# Shaping an antibody interface against antibiotic biosynthesis monooxygenase

The target is antibiotic biosynthesis monooxygenase from Pseudomonadota: MIFAEMDYPESYSDFHNELKMHLSGYFQRLESGLQGDSWFWIHEQEGKVAIDTFTSMKHQVKAPSSGPHVQKVIQVLQARYKVKVYAEPLPEGHEAHQA

The starting antibody Fv, with its heavy chain (HC) and light chain (LC) each numbered sequentially, is: VH: EVQLVESGGGLVQPGGSLRLSCAASGFTLSDYEMNWVRQAPGKGLEWVGEIVNIVGRITTHYAESVKGRFTISRDDSKNSLYLQMNSLKTEDTAVYYCARGPNLGVVPYEERDYKAPWGQGTTVTVSS VL: DIVMTQTPLSLSVTPGQPASISCKSSQSLPSYYPGGELNWVLQKPGQSPQRLIYEVSNRDSGVPDRFSGSGSGTDFTLKISRVEAEDVGVYYCMQSYKGKTFGQGTKLEIK

Computed backbone of the complex, before any changes:
Amino acid sequence: MIFAEMDYPESYSDFHNELKMHLSGYFQRLESGLQGDSWFWIHEQEGKVAIDTFTSMKHQVKAPSSGPHVQKVIQVLQARYKVKVYAEPLPEGHEAHQA
Amino acid sequence: EVQLVESGGGLVQPGGSLRLSCAASGFTLSDYEMNWVRQAPGKGLEWVGEIVNIVGRITTHYAESVKGRFTISRDDSKNSLYLQMNSLKTEDTAVYYCARGPNLGVVPYEERDYKAPWGQGTTVTVSS
Amino acid sequence: DIVMTQTPLSLSVTPGQPASISCKSSQSLPSYYPGGELNWVLQKPGQSPQRLIYEVSNRDSGVPDRFSGSGSGTDFTLKISRVEAEDVGVYYCMQSYKGKTFGQGTKLEIK
Repeated sequence: MIFAEMDYPESYSDFHNELKMHLSGYFQRLESGLQGDSWFWIHEQEGKVAIDTFTSMKHQVKAPSSGPHVQKVIQVLQARYKVKVYAEPLPEGHEAHQA
Repeated sequence: EVQLVESGGGLVQPGGSLRLSCAASGFTLSDYEMNWVRQAPGKGLEWVGEIVNIVGRITTHYAESVKGRFTISRDDSKNSLYLQMNSLKTEDTAVYYCARGPNLGVVPYEERDYKAPWGQGTTVTVSS
Repeated sequence: DIVMTQTPLSLSVTPGQPASISCKSSQSLPSYYPGGELNWVLQKPGQSPQRLIYEVSNRDSGVPDRFSGSGSGTDFTLKISRVEAEDVGVYYCMQSYKGKTFGQGTKLEIK
């Protein structure tokens, strides 16, 4: 499910390191990569939260379900970046069949 | 209605202490970055400091001119912001404003409140 | 600290004429930071400051459309297309990216 989308004018490849540095200040279990797309995996007790560009030219916040770990990730992003938070999470194509 | 009301200003001697209050109404203070800004007589605006709460981490930042002497705090049960001023100098003489900064909570895009209110100010005079 | 430099420091304008205020920052201001790129604040005589423009070009609620902001990087401009008597006061630019820093202020007066 897609919970939010970031709003920045740079390309996501140019933005990647800025985002990496900010997230590293708040999350100890962070994995990331930049290979065609930019992606981050944040591992929390409630589950993994993904921040990636696989389905948009801007980073989107993704998880299988909502919860406090997703809200925490969004709050950390909103502290430093413009973020569009959806009132209702959007399905990732495959997830739409399960909802 | 969103409002900010400062109080606690007055006359104090150099080296003294004073505590300013800012009462917020019409919004939950802990959902926003909150700022103190001052204006010396006949001068421009100078930022004093900020308090933020991001995922339970409460952080404060200060202008170099007040670092180590001033402390920003809040009391969420009273929806109030405070500025503790210690080791006051004549250069600290100013009108002190509290001002609301950006929303720090997770708020759906269409529900965001973009208002940035300022209080009316409270006057601090540091004089022998 | 990021230094904000305003020009001019004083303007005297005939009502109905345009006005323009320049603001330069000592460092480039990123456009991805909410409220942190550039803001414009007005203090009318005897009043508390009030924000006019946030994030370079967004007018706050109730601000007339004769006010417009533009710029990027280090160079920013506030324009008033037709100055009115109620526009008198001191205009400050402010960055909110690293701490907060105000420009020196530009005093706008009516001729």

All structures and binding effects described here come from computation, and none has been measured.

## CDR-L1, CDR-L2 and CDR-H3 around target Gln78 to Lys82

The first candidate combines HC Arg112 to Thr, in CDR-H3, with LC Tyr32 to Gly, in CDR-L1. Its predicted affinity is far lower than that of the starting design, which remains the incumbent, the best design so far. HC Arg112 only grazes target Gln78. LC Tyr32 lies against target Phe15, Glu18 and Tyr81, hydrogen bonds to Glu18, and pairs its backbone with that of Lys82. The mutant cannot be placed reliably on the target. Losing the ring and loosening the loop with glycine is a plausible cause, but the two mutations cannot be separated.

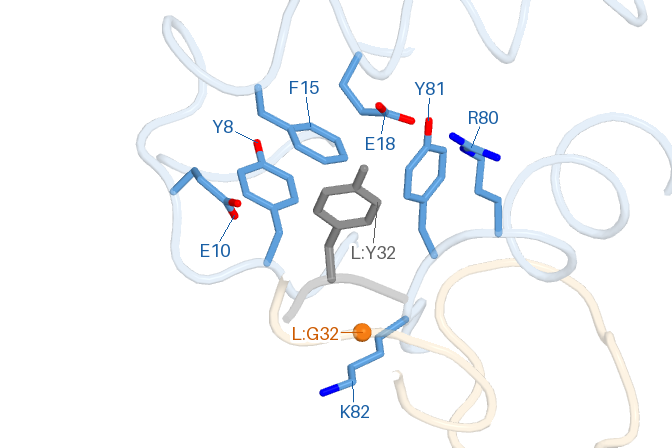
LC Tyr32 to Gly is laid onto the earlier pose near target Phe15, Glu18 and Tyr81, with the old side chain gray, the new residue orange and target residues blue. These views use one predicted model apiece and draw its polar contacts as dashes; only those that persist from model to model count as bonds in the text.

One position along, LC Tyr33 to Gln scores about level with the incumbent and is not kept. The tyrosine rests on target Arg80, whereas the glutamine only brushes Arg80 and Lys82. LC Pro34 also loses its packing against target Arg80. These particular contacts seem to contribute little in the starting design.

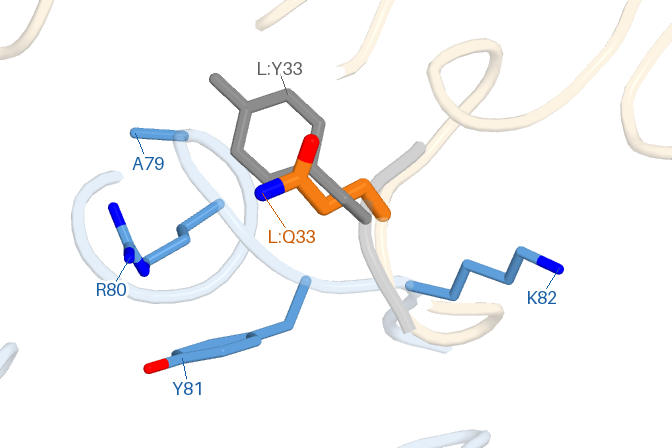
LC Tyr33 to Gln is shown beside target Arg80 and Lys82.

In CDR-L2, LC Glu55 to Trp gives a much poorer predicted binder. The glutamate lies against target Lys82 and forms a salt bridge with it, while the mutant has no dependable bound structure. A bulky, neutral indole is probably a poor partner for a lysine that previously faced a negative charge.

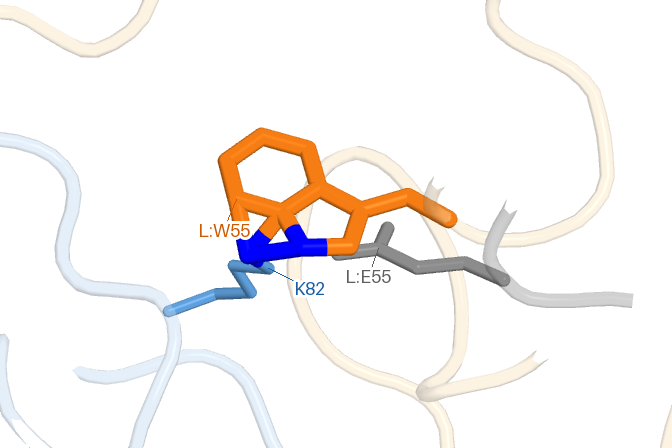
LC Glu55 to Trp is shown with target Lys82.

## CDR-H2 and the other loops along the target helices

HC Ile54 to Tyr, in CDR-H2, scores far below the incumbent. The isoleucine sits on a hydrophobic patch formed by the target's helical residues Tyr26, Val76 and Ala79. With tyrosine, the binding geometry becomes uncertain. A longer, rigid side chain with a polar tip may not fit where a compact aliphatic one does.

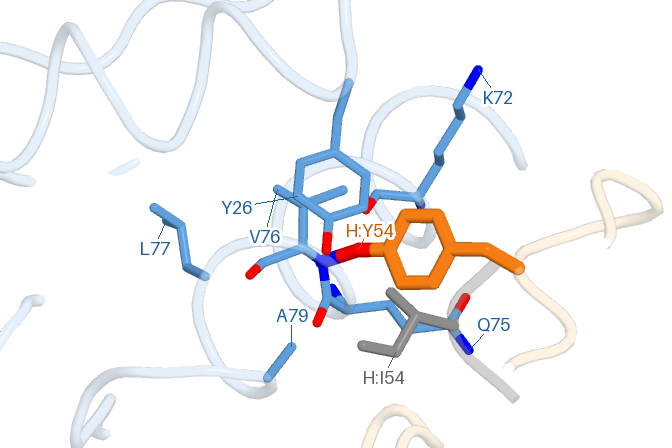
HC Ile54 to Tyr appears among target Tyr26, Val76 and Ala79.

The next candidate pairs HC Arg57 to Phe, in CDR-H2, with HC Val106 to Ile, in CDR-H3. Predicted affinity is far lower. In the incumbent, HC Arg57 hydrogen bonds to the backbone of target Gly25 and leans on Tyr26, while HC Val106 nestles among target Gln71, Ile74, Gln75 and Val85. Phenylalanine cannot donate that bond, and isoleucine adds bulk to a surrounded position. Without a trustworthy model of the complex, neither can be singled out.

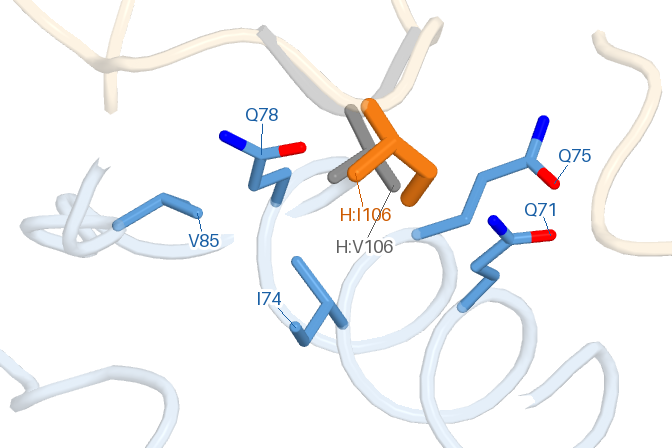
HC Val106 to Ile is drawn with target Gln71, Ile74, Gln75 and Val85.

HC Val55 to Gln together with HC Val107 to Met also makes a far poorer predicted binder. HC Val55 contacts target Lys72, Gln75 and Val76 along a helix, whereas HC Val107 just reaches target Gln78 and Val85. The new contacts are unresolved. A polar amide may suit the helical surface less well than valine does, although the longer methionine could also interfere.

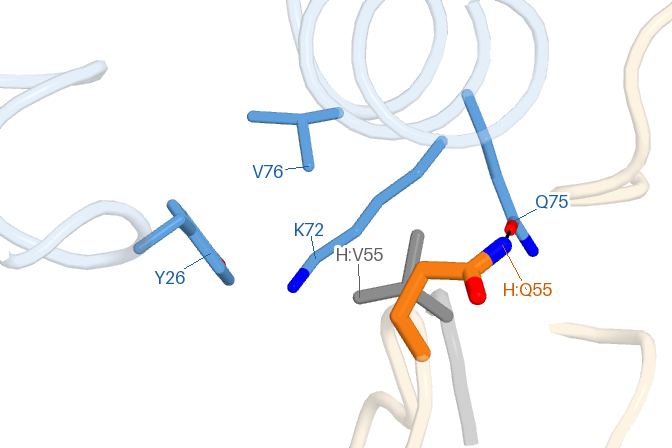
HC Val55 to Gln is shown near target Lys72, Gln75 and Val76.

With HC Arg57 to Trp and LC Tyr32 to Val, the design scores far below the incumbent. No convincing complex emerges. The pair removes both the arginine that bonds to target Gly25 and the tyrosine that bonds to target Glu18. Valine is hydrophobic but probably too short to cover target Phe15 and Tyr81 as a ring does. Either mutation, or both, could be responsible.

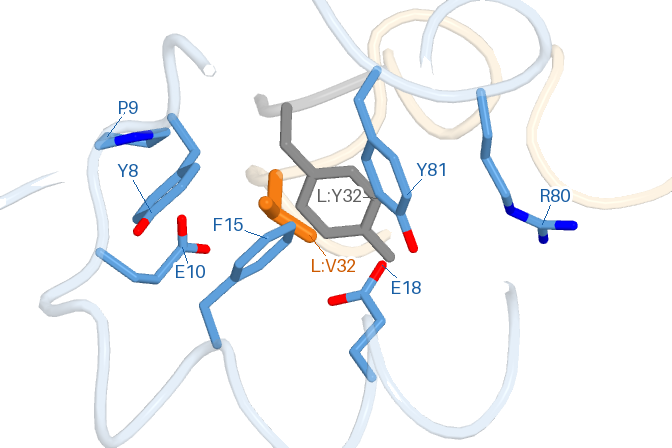
LC Tyr32 to Val appears with target Phe15, Glu18 and Tyr81.

HC Val106 to Met is tried alongside LC Tyr97 to Gln, in CDR-L3, and predicted affinity is lower. LC Tyr97 makes only glancing contact with target Arg80, so suspicion falls more readily on replacing the well-packed HC Val106 with a long, flexible side chain. That remains a guess, since the mutations come together and the mutant's placement is unclear.

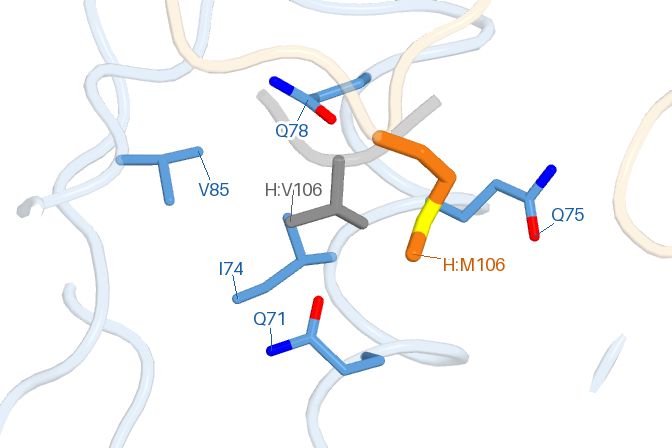
HC Val106 to Met is shown among target Gln71, Ile74, Gln75 and Val85.

## The light chain's polar contacts

LC Ser31 to Asp, in CDR-L1, is a poorer predicted binder. The serine sits against target Pro9, and its backbone hydrogen bonds to target Lys82. The aspartate variant has no reliable pose. Target Glu10 is nearby, so repulsion between carboxylates is one reasonable explanation.

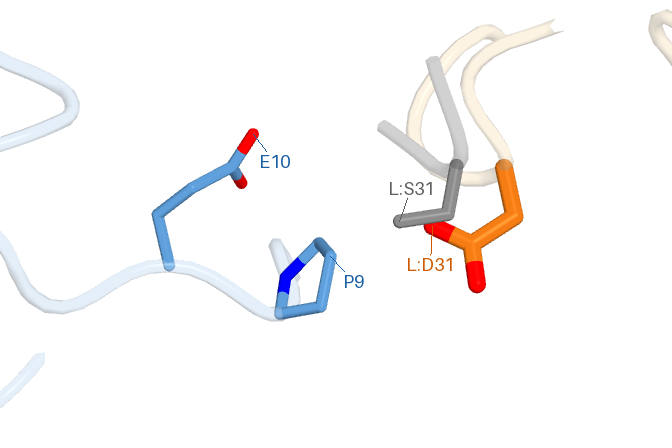
LC Ser31 to Asp is drawn beside target Pro9 and Glu10.

For LC Tyr32 to His, predicted affinity is lower. Histidine keeps an aromatic ring and can hydrogen bond, but it is smaller and more polar. It may be unable to reach target Glu18 while also covering Phe15 and Tyr81, though its contacts cannot be assigned. Unlike the paired glycine and valine mutations, this candidate isolates the position and supports a preference for tyrosine.

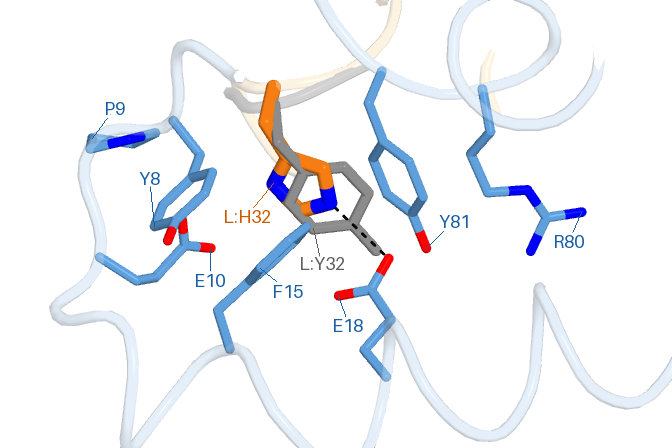
LC Tyr32 to His is shown near target Phe15, Glu18 and Tyr81.

LC Glu55 to Gly scores below the incumbent. It removes the side chain that pairs with target Lys82 and leaves the bound arrangement in doubt. Both a very large and a very small neutral replacement have now lost ground, which suggests that the carboxylate itself is useful. Tryptophan's bulk may explain its greater penalty.

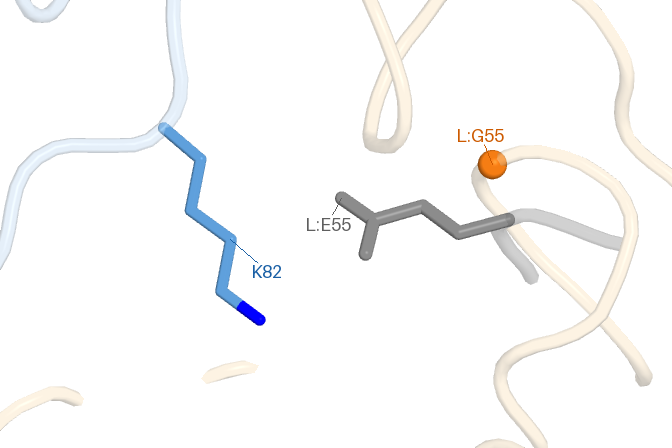
LC Glu55 to Gly appears with target Lys82.

## The heavy chain around target Tyr26

HC Arg57 to Gly yields a far lower predicted affinity. Glycine has no side chain to bond to target Gly25 or to rest on Tyr26, and the complex is no longer well defined. A substantial side chain appears to matter here, but this mutation cannot distinguish lost packing from a lost hydrogen bond or added loop flexibility.

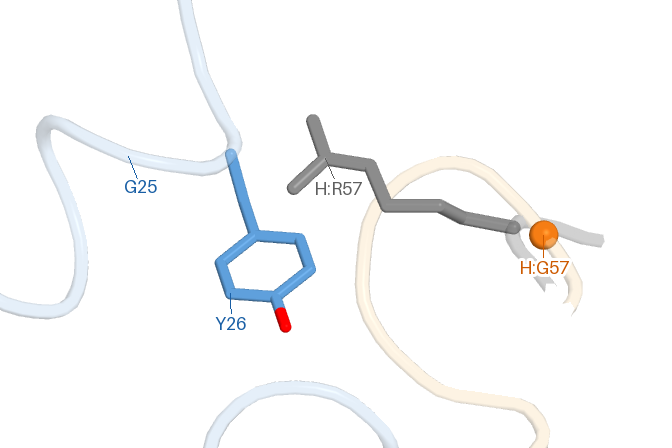
HC Arg57 to Gly is laid onto the earlier pose beside target Gly25 and Tyr26.

Combining HC Ile54 to Thr with HC Gly105 to Arg produces a much poorer predicted binder. Threonine keeps isoleucine's branching but offers less nonpolar surface to target Tyr26, Val76 and Ala79. HC Gly105 skims target Gln78, and an arginine there could crowd the interface or reshape CDR-H3. With no settled pose, both explanations stay open. The starting design is still the incumbent.

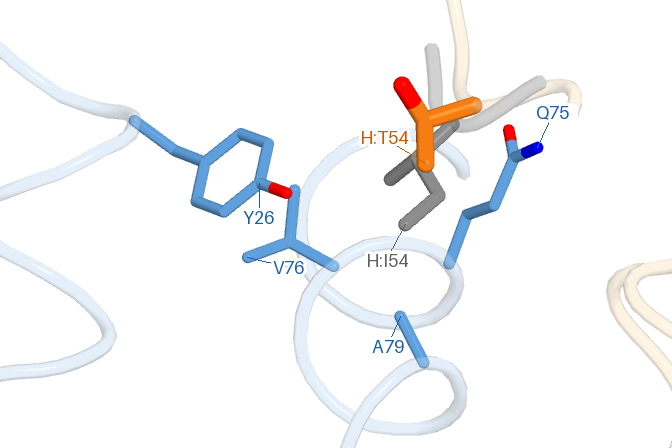
HC Ile54 to Thr is laid onto the earlier pose near target Tyr26, Val76 and Ala79.

## CDR-H3 and CDR-L1 along the target backbone

HC Tyr109 to Ser, in CDR-H3, comes with LC Pro34 to Val, in CDR-L1. This candidate scores above the incumbent and replaces it. HC Ser109 keeps the tyrosine's packing on target Lys84 and its backbone pairing with Val85, and adds a side-chain hydrogen bond to the Val85 backbone. LC Val34 still contacts target Arg80 and Tyr81, though no longer Lys82, and forms a new backbone-to-backbone hydrogen bond with Arg80. Proline lacks an amide hydrogen, so replacing it may be what permits this bond.

Elsewhere, LC Ser31 gains a hydrogen bond to target Glu10, and LC Glu55 loses its salt bridge to target Lys82. The new bonds plausibly outweigh the losses, but the credit belongs to the pair of mutations.

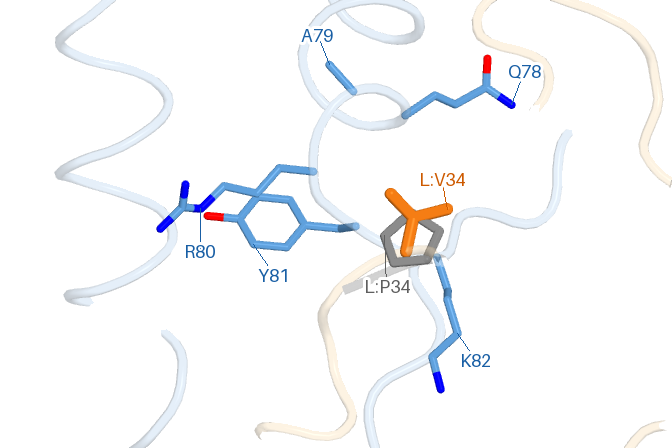
LC Pro34 to Val is shown with target Arg80, Tyr81 and Lys82.

On this new background, HC Lys115 to Arg leaves predicted affinity essentially unchanged, and the incumbent stays. Neither residue makes lasting contact with the target from this CDR-H3 position, and both are positively charged, which fits the neutral result.

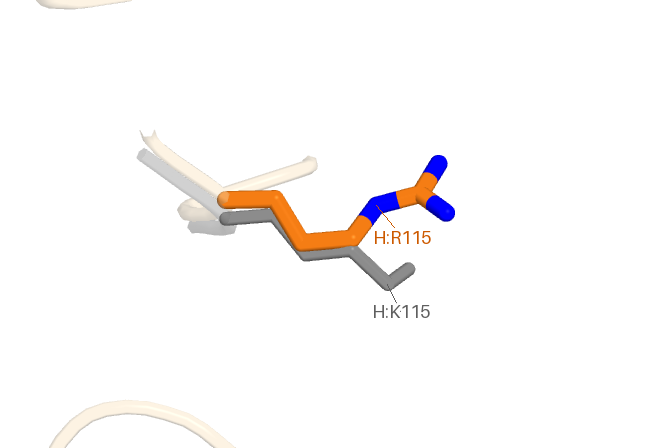
HC Lys115 to Arg is shown with no target residue close enough to draw.

HC Glu110 to Gly, also in CDR-H3, is a better predicted binder and becomes the incumbent. Neither the glutamate nor the glycine steadily touches the target, but contacts shift elsewhere. LC Tyr33 gains a hydrogen bond to target Glu18, and LC Val34 now meets target Lys82. Packing is lost between HC Val55 and target Tyr26 and between HC Pro108 and target Ala87, as is the backbone bond from LC Tyr32 to target Lys82. Removing a charge or freeing the loop may let the Fv settle differently, though these mixed changes do not clearly explain the gain.

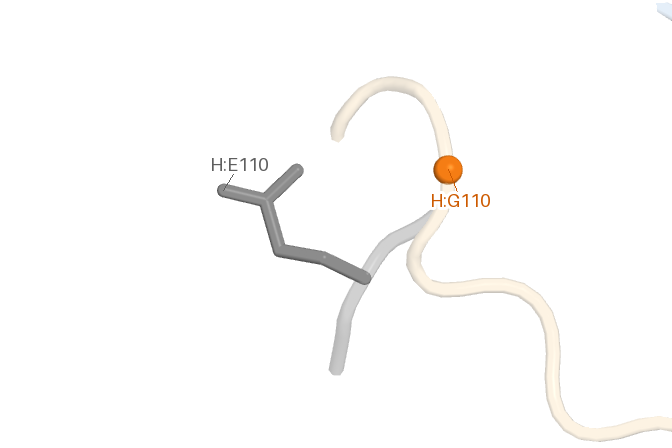
HC Glu110 to Gly is shown with the old binder laid onto the new pose and no target residue near enough to draw.

Next, HC Asn103 to Ser is paired with HC Lys115 to Arg. Predicted affinity is higher, and both mutations are carried forward. Neither CDR-H3 position holds a steady target contact before or after, so the contacts offer no explanation. Because the arginine alone was neutral on the previous incumbent, the serine is the likelier contributor, although a combined effect is possible.

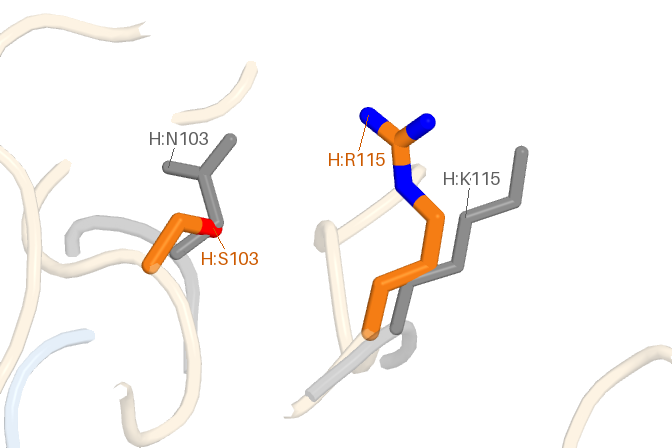
HC Asn103 to Ser and HC Lys115 to Arg are shown with no target residue within drawing range.

## CDR-H2 at target Gly25 and Tyr26

HC Arg57 to Tyr scores above the incumbent and is kept. The arginine lies against target Gly25 and Tyr26 and hydrogen bonds to the Gly25 backbone, while the tyrosine retains only the packing on Tyr26. Farther away, HC Leu104 gains a backbone-to-backbone hydrogen bond with target Ala79, and LC Ser31 loses its backbone bond to target Lys82.

Read alongside the glycine result, this suggests that covering target Tyr26 matters more than the arginine's charge or hydrogen bond. Phenylalanine and tryptophan appeared in far poorer candidates, but each came with a second mutation on the starting design. Those results cannot tell us whether other rings would serve here.

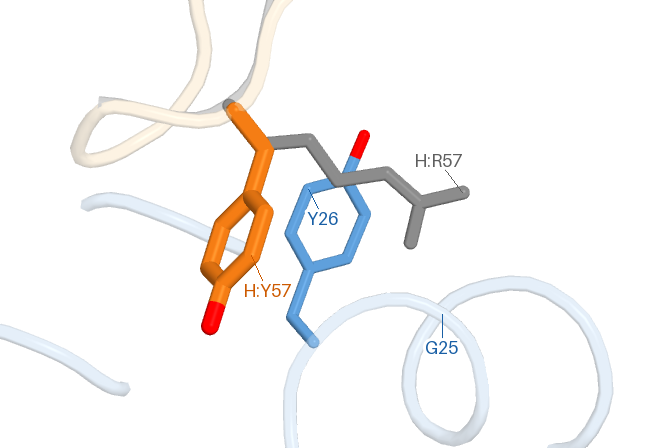
HC Arg57 to Tyr is drawn beside target Gly25 and Tyr26.

## The interface as a whole

This last incumbent is the best design overall, and a far better predicted binder than the start. It carries HC Arg57 to Tyr, HC Asn103 to Ser, HC Tyr109 to Ser, HC Glu110 to Gly, HC Lys115 to Arg and LC Pro34 to Val, and its interface is modelled with confidence.

Its sequence is: VH: EVQLVESGGGLVQPGGSLRLSCAASGFTLSDYEMNWVRQAPGKGLEWVGEIVNIVGYITTHYAESVKGRFTISRDDSKNSLYLQMNSLKTEDTAVYYCARGPSLGVVPSGERDYRAPWGQGTTVTVSS VL: DIVMTQTPLSLSVTPGQPASISCKSSQSLPSYYVGGELNWVLQKPGQSPQRLIYEVSNRDSGVPDRFSGSGSGTDFTLKISRVEAEDVGVYYCMQSYKGKTFGQGTKLEIK

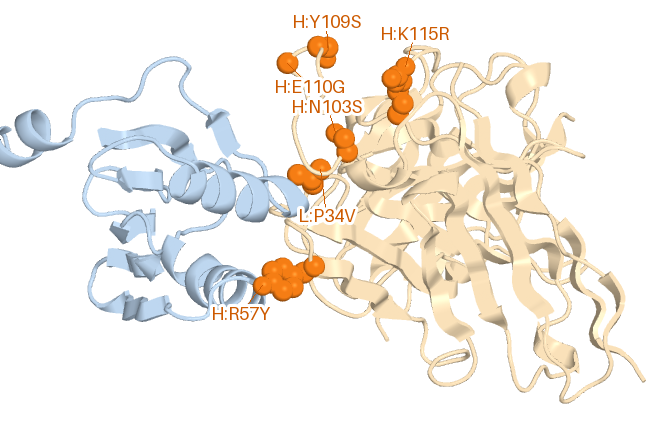
The whole final complex shows the target in pale blue, the binder in pale orange and the side chains that differ from the start as orange spheres.

On the target's helices, the predictions favor compact aliphatic residues with an aromatic neighbor. HC Ile54 covers target Tyr26, Val76 and Ala79, HC Val55 meets target Lys72, Gln75 and Val76, and HC Tyr57 rests on target Tyr26. CDR-H3 contributes through the target's main chain: the HC Leu104 backbone bonds to Ala79, and HC Arg112 bonds to Gln78 and Tyr81. HC positions 106, 108 and 109 are no longer among the main contacts, and mutations at this loop's noncontacting positions can raise predicted affinity.

In the light chain, the predictions favor a small hydrogen-bonding residue, LC Ser31, beside target Pro9 and Glu10, and the ring of LC Tyr32 against target Glu10, Phe15 and Glu18. LC Tyr33, replaceable at the start, ends up bonding to target Glu18 and lying on Arg80 and Tyr81. LC Val34 offers a backbone hydrogen bond to target Arg80 and nonpolar packing from Arg80 to Lys82. An acidic side chain suits LC Glu55, whose salt bridge with target Lys82 is present again in the final model.

The predictions argue against a bulky ring at HC position 54, glycine at HC position 57, aspartate at LC position 31, a smaller residue at LC position 32, and removing the carboxylate at LC position 55. They favor preserving these fitted side chains while adding hydrogen bonds to the target's exposed backbone.